# Fitting a minibinder to the edge of a thioesterase sheet

The starting design was a 76-residue minibinder set against a thioesterase domain-containing protein from the Terrabacteria group. All structures were predicted, and each mutation's effect on binding was computed from them rather than measured.

Target: MNNLIELLGIKVNQINQSKVIISLDVTDAVKQPYGFLHGGVNAVMAETAASIGANQNLDDTHVAVGVDINTHHLKSVASGTILTTATPIHLGRTLQTWYTETTLDGALTSISTVTLSAIAKPN

Starting design: SDEYYYFDINLTYPDDDGNPLDYDAVYKSTKSFIKFREKNLKEMLGDVEEATLTVTRDDGSATFTLSFKVRKRRSH

Backbone model:
């Protein structure tokens, strides 16, 4: 996940156990050939924000990994800065579910639910 | 059996008279995203043994379902 954050230029604006806010500048690198944001980027933003939030609620022996992501694309985005806000729906021991909203200039452009599993840390 | 992780990503788009979906554009961008996700999963968890894309149309929407089968990395 950290490599995606750096590669895409995702900024982390706020982190706590019940809310995460991240942002992304919509550049040519994240657009499809017709000049709009790749649909997969909305899912990446949702998973990134949800994973950060989920990890705030796990001990240091486990990491949260998104195992089911459901993203609805509501509006096309051609330029600007999108914000993704993640809040929890369910915080279980083995599974967490987070809800995300992505906005451009305050207008809703995408929503997601992200289910994450607690997996023992690699290495 | 316990050798694999399974991940699903469901991308749902409006597809109706007011918001007709450009399937070609979405398909192409989704294929690029699959390659990107395969790299990410390989770095994080292990080798991606299978990646599939299924497109399902419903009244007023289309869903692109990406399914990944990832072989668990042995401890090292």
């Amino acid at each position: 996940m950290n490599n995606l954050i750096e590669l895409l230029g995702i900024k982390v604006n706020q982190i706590n156990q019940s809310k995460v806010i991240i942002s992304l500048d919509v550049t040519d690198a994240v657009k499809q050939p017709y000049g709009f944001l790749h649909g997969g980027v909305n899912a990446v933003m949702a998973e990134t924000a949800a994973s950060i939030g989920a990890n705030q609620n796990l001990d240091d022996t486990h990491v949260a990994v998104g195992v089911d992501i459901n993203t609805h694309h509501l509006k096309s985005v051609a330029s600007g800065t999108i914000l993704t806000t993640a809040t929890p729906i369910h915080l279980g021991r083995t599974l967490q579910t987070w809800y995300t909203e992505t906005t451009l200039d305050g207008a809703l452009t995408s929503i997601s639910t992200v289910t994450l599993s607690a997996i023992a840390k690699p290495n | 059996s316990d050798e694999y992780y399974y991940f699903d990503i469901n991308l749902t788009y409006p597809d109706d008279d007011g918001n007709p979906l450009d399937y070609d554009a979405v398909y192409k961008s989704t294929k690029s995203f699959i390659k990107f996700r395969e790299k990410n999963l390989k770095e994080m968890l292990g080798d991606v043994e299978e990646a599939t894309l299924t497109v399902t149309r419903d009244d007023g929407s289309a869903t692109f379902t990406l399914s990944f089968k990832v072989r668990k990395r042995r401890s090292h």

The binder's first strand lay alongside a target strand, with binder Asp8, Asn10 and Thr12 forming backbone hydrogen bonds to the target's Val67, Ile69, Thr71 and His73. The binder's first helix covered the neighboring surface. Its Phe33 rested on target Gly40 and Val44, its Arg37 formed a salt bridge with target Glu47, and its Phe36 and Asn40 met target Leu4.

## Mutant 1: I9L, A25F, N40Y

Binder Ile9 had touched target Ile69, binder Asn40 had touched target Leu4, and binder Ala25 had no steady partner. The combination was predicted to weaken binding greatly, and the binder could not be placed reliably. Crowding was plausible, but no single mutation could be blamed from this mutant alone.

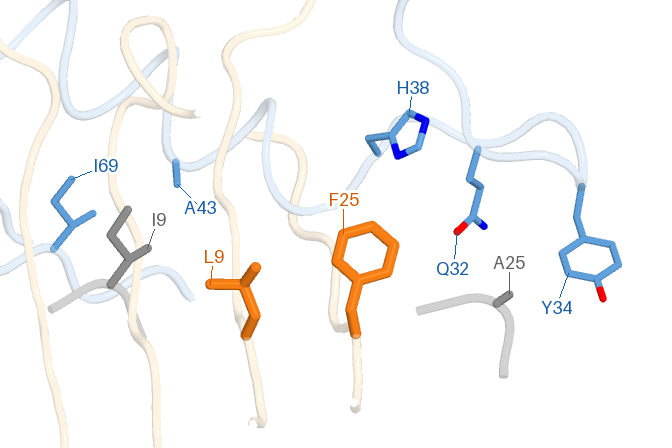
A25F and I9L overlaid on the earlier pose, with old side chains gray, new ones orange, and target Gln32, Tyr34, His38, Ala43 and Ile69 blue. The close-ups each come from a single predicted structure, whose polar contacts are dashed; the text goes by what most predictions agree on, which may be fewer bonds.

## Mutant 2: A25V

Here the only change was to binder Ala25, a helix residue without a lasting target contact. The mutant ranked far lower than the start and had no dependable pose. Contacts did not explain this, though valine may have suited the helix poorly or needed more room than alanine.

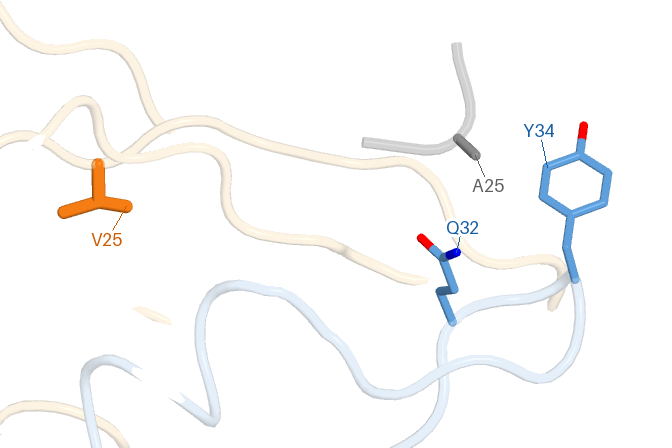
A25V overlaid on the earlier pose, near target Gln32 and Tyr34.

## Mutant 3: F7Y, Y13F

Binder Phe7, lying over target Val65, Gly66 and Val67, gained a hydroxyl, while binder Tyr13, against target Gly39 and His73, lost one. The pair was computed to be strongly unfavorable. The resulting complex was too uncertain to show which hydroxyl mattered.

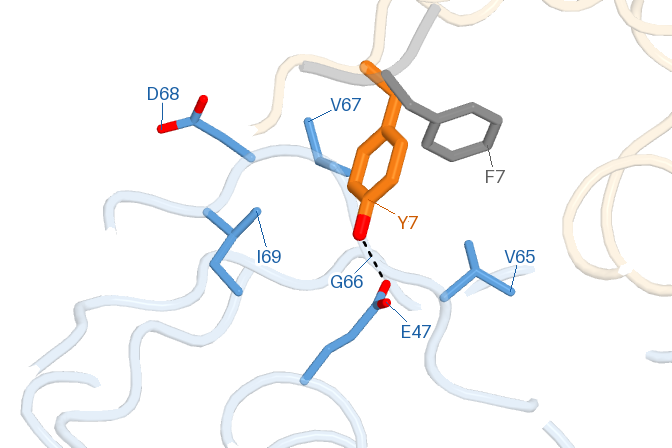
F7Y beside target Glu47 and the stretch from Val65 to Ile69.

## Mutant 4: T12L, F33Y, E43Q

Binder Thr12 had joined the strand pairing and leaned on target His72. In the binder's helix, Phe33 had covered target Gly40 and Val44, and Glu43 had hydrogen-bonded to target Asn3. Replacing them was predicted to impair binding severely. No trustworthy pose emerged, so a cause such as burying tyrosine's hydroxyl remained a guess.

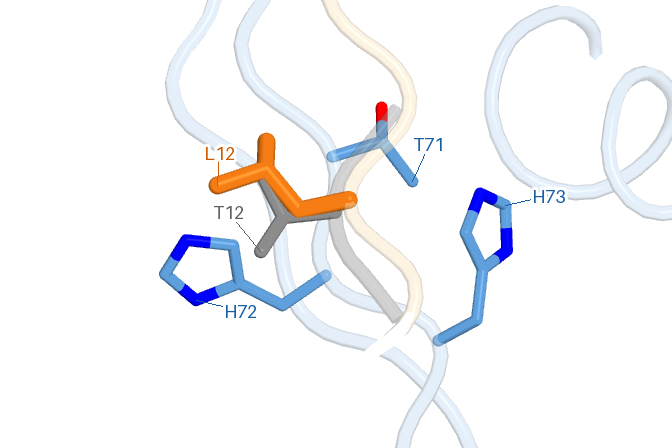
T12L with target Thr71, His72 and His73.

## Mutant 5: A25G, F36L

The binder's helix lost bulk at Ala25, which had no regular partner, and at Phe36, which had contacted target Leu4 and Leu7. This was predicted to be very harmful, and the binder's placement became unclear. Glycine may have loosened the helix, or leucine may have covered the nonpolar patch less well.

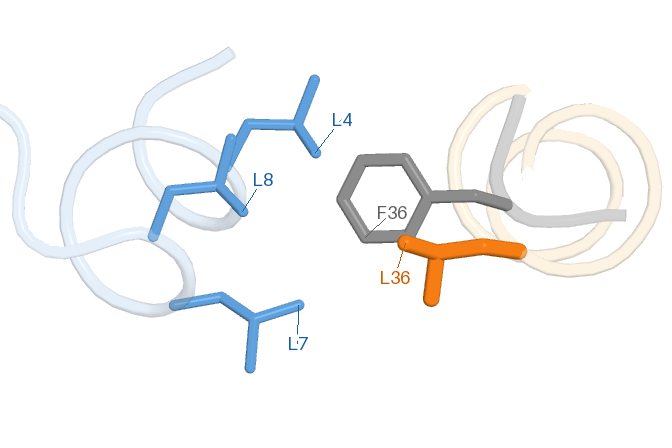
F36L overlaid on the earlier pose, with target Leu4, Leu7 and Leu8.

## Mutant 6: Y5Q, Y6P, I9V

Along the binder's first strand, Tyr5 had met target Ile119, Tyr6 had grazed target Val67, and Ile9 had pressed against target Ile69. The mutant ranked far below the start, with no reliable arrangement. Proline lacks a backbone NH and may have distorted the strand, although the other mutations also removed nonpolar surface.

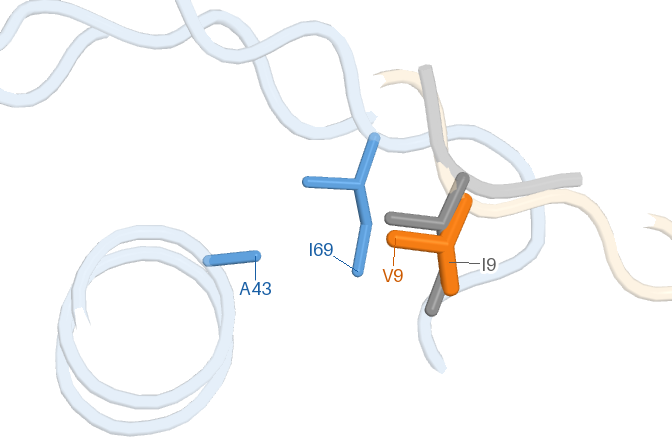
I9V overlaid on the earlier pose, with target Ala43 and Ile69.

## Mutant 7: L45Y, K72R

Binder Leu45, in the helix, had only brushed target Val65, and binder Lys72, in the third strand, had no steady contact. The pair was predicted to improve binding and became the running best.

The new Tyr45 settled against target Val65, while binder Arg72 found no consistent partner and binder Phe7 lost touch with target Val67. Tyrosine's longer reach was a plausible explanation, but neither mutation was tried alone.

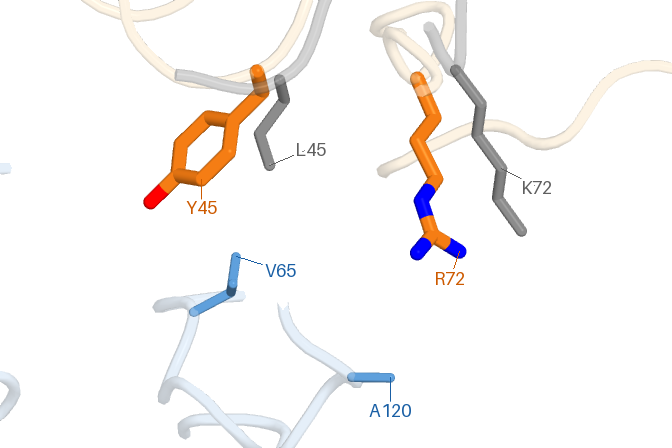
L45Y and K72R with target Val65 and Ala120.

## Mutant 8: I9L

Binder Ile9, which sat against target Ile69, was exchanged for its isomer. This was predicted to weaken binding sharply relative to the running best, and the pose became unreliable. The position probably depended on isoleucine's particular shape, which combines strand-favoring branching near the backbone with more reach than valine.

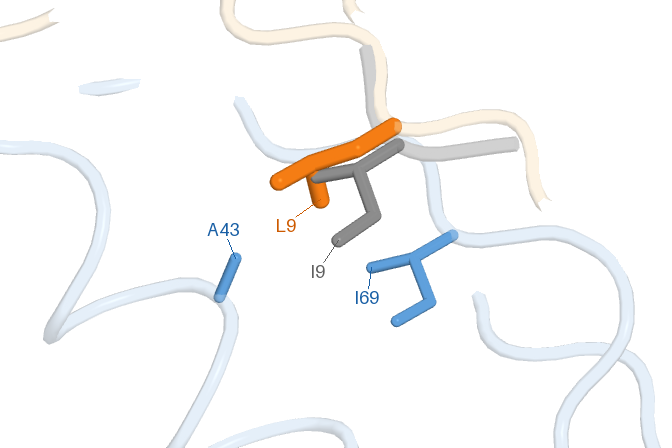
I9L beside target Ala43 and Ile69.

## Mutant 9: Y6R, F36G, R37A

Binder Tyr6 had skimmed target Val67, binder Phe36 had covered target Leu4 and Leu7, and binder Arg37 had paired with target Glu47. The mutations were computed to be highly unfavorable. Binder Arg6 kept the glancing contact, but Gly36 and Ala37 no longer engaged the target. Losing both nonpolar cover and a salt bridge probably loosened the helix's hold.

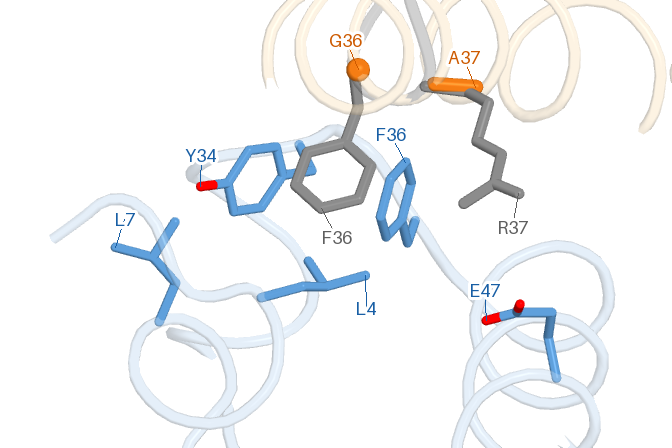
F36G and R37A with the target's Leu4, Leu7, Tyr34, Phe36 and Glu47.

## Mutant 10: D8R

Binder Asp8 had made backbone hydrogen bonds with target Val67 and Ile69, its side chain close to the similarly charged target Asp68. Arginine was predicted to strengthen binding, and D8R joined the running best. The backbone bonds remained, and Arg8 formed a salt bridge with target Asp68, probably turning repulsion into attraction.

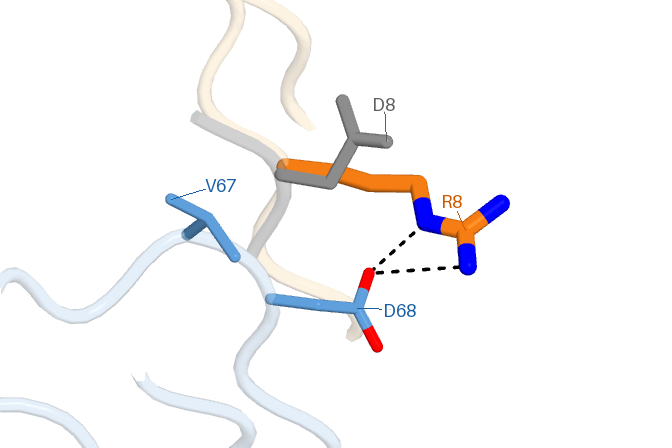
D8R beside target Val67 and Asp68.

## Mutant 11: R8K, T12V, L21G

Binder Arg8 had bridged to target Asp68, binder Thr12 had touched target His72, and Leu21, in a binder loop, had no stable contact. The mutant ranked far lower than the running best.

Binder Lys8 kept the backbone bonds but lacked the salt bridge, while Val12 retained threonine's contacts. Binder Gly21 grazed target Gln32 and Tyr34, and binder Asp17, Pro20 and Ala25 gained contacts with target Ser76, Phe36 and Tyr34, respectively. The missing bridge or a floppier loop may have outweighed these additions.

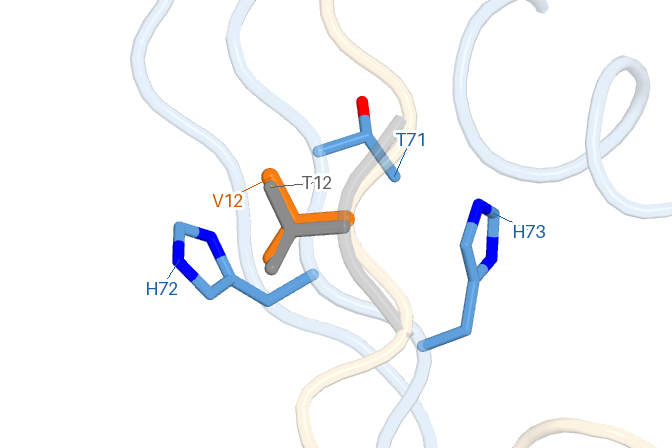
T12V with target Thr71, His72 and His73.

## Mutant 12: F7K, S32A, F36M

In the running best, binder Phe7 had rested on target Val65, binder Ser32 had lightly touched target Gly35, and binder Phe36 had met target Leu4. The set was predicted to be helpful, and all three mutations were carried forward.

Binder Lys7 formed a salt bridge with target Glu47 and a hydrogen bond to the backbone of target Gly66. In the binder's helix, Ala32 had no steady partner, while Met36 stayed on target Leu4, now joined by Arg37. Lysine's polar contacts may have helped, though its contribution was not isolated.

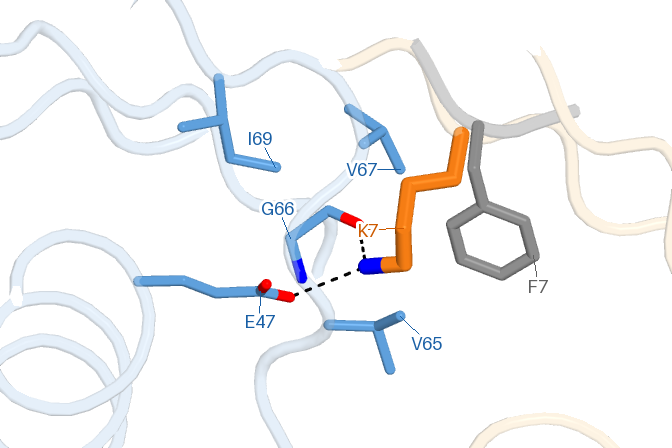
F7K with target Glu47, Val65, Gly66, Val67 and Ile69.

## Mutant 13: I9G, N40L

Binder Ile9 had lain against target Ile69, and binder Asn40 against target Leu4. These mutations were predicted to impair binding greatly, leaving no credible pose. That fitted a need for isoleucine at binder position 9, although N40L may have contributed.

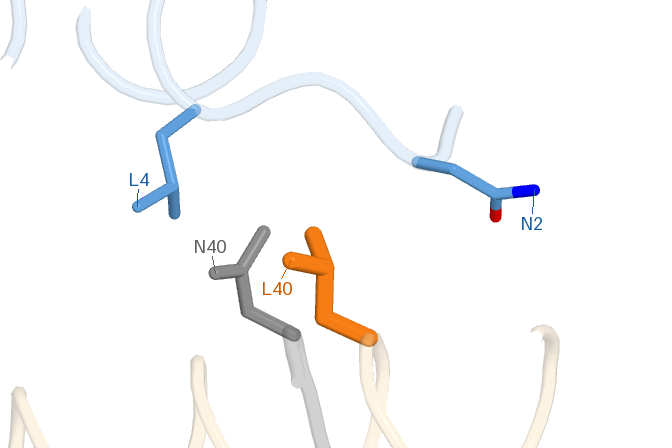
N40L overlaid on the earlier pose, near target Asn2 and Leu4.

## Mutant 14: K7H, N40H

Histidine replaced binder Lys7, the partner of target Glu47 and Gly66, and binder Asn40, which had touched target Leu4. The mutant ranked lower than the running best.

Binder His7 kept the hydrogen bond and lay against target Gly66 and Ile69, but made no salt bridge. Binder His40 shifted to target Met1, and binder Arg37 left target Leu4. Being mostly neutral, histidine was probably a poorer partner than lysine for target Glu47.

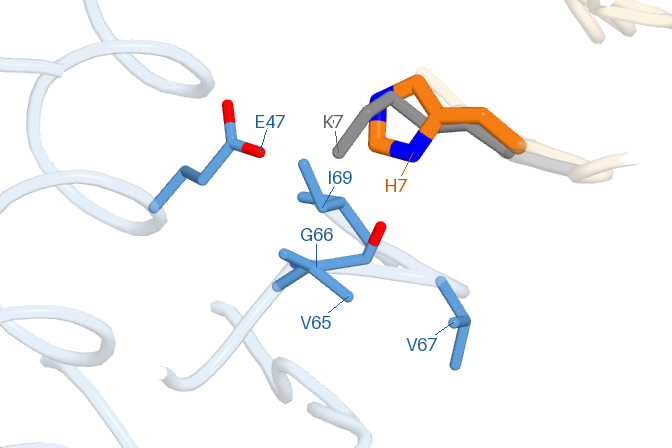
K7H with target Glu47, Val65, Gly66, Val67 and Ile69.

## Mutant 15: F33R

Binder Phe33 had covered target Gly40 and Val44. Arginine there was computed to be very unfavorable. It contacted target His38 instead, binder Met36 and Arg37 left target Leu4, and Arg37 lost its bridge to target Glu47. Binder Leu11 and Met44 did reach target Thr71 and Leu4, respectively, but placing a charge at a nonpolar patch appeared to have displaced the helix.

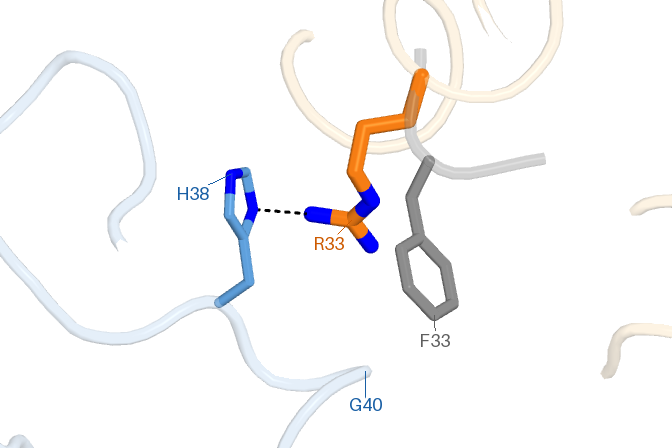
F33R with target His38 and Gly40, the old binder overlaid on the new pose.

## Mutant 16: F33H

Binder Phe33, over target Gly40 and Val44, was changed to a smaller, more polar ring. This was predicted to weaken binding substantially. Binder His33 touched target Val44 but no longer Gly40, while binder Leu11, Pro14 and Arg72 picked up target Thr71, His73 and Ile119, respectively. Together with the arginine result, this suggested a preference for a fully nonpolar ring.

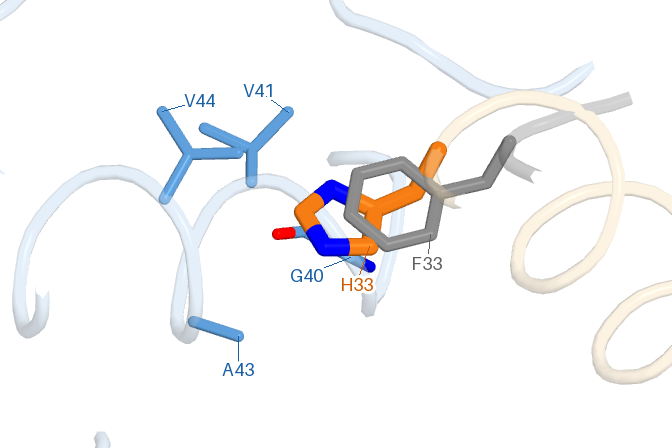
F33H with target Gly40, Val41, Ala43 and Val44.

## The final design

Mutant 12 was the overall best and ranked far higher than the start, with a confidently predicted interface. It carried F7K, D8R, S32A, F36M, L45Y and K72R.

Final design: SDEYYYKRINLTYPDDDGNPLDYDAVYKSTKAFIKMREKNLKEMYGDVEEATLTVTRDDGSATFTLSFKVRRRRSH

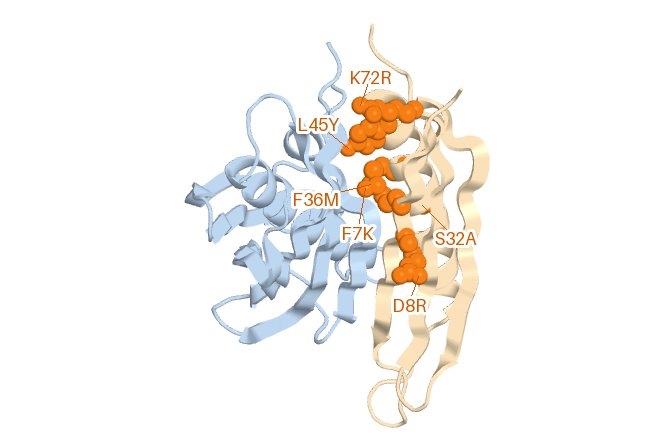
The final complex, with the target pale blue, the binder pale orange, and side chains that differ from the start as orange spheres.

## What this target wants from a binder

The predictions favored a binder strand paired with the target from Val67 to His73, through the backbone of binder positions 8, 10 and 12. Positive side chains suited the nearby acids: binder Arg8 for target Asp68, and binder Lys7 and Arg37 for target Glu47. Only Arg8 was supported by a single mutation.

They also favored well-fitted nonpolar side chains, above all binder Ile9 against target Ile69 and binder Phe33 over target Gly40 and Val44. The binder's small Ala25, which touched target Tyr34 in the final model, was best left alone. Binder Met36 and Asn40 on target Leu4, and binder Tyr45 on target Val65, extended the interface, though those positions were varied only in combinations.

The predictions argued against an acid facing target Asp68, reshaping binder Ile9, enlarging binder Ala25, or putting a polar side chain at binder position 33. Every mutant that introduced glycine or proline also ranked far lower, though always alongside other mutations.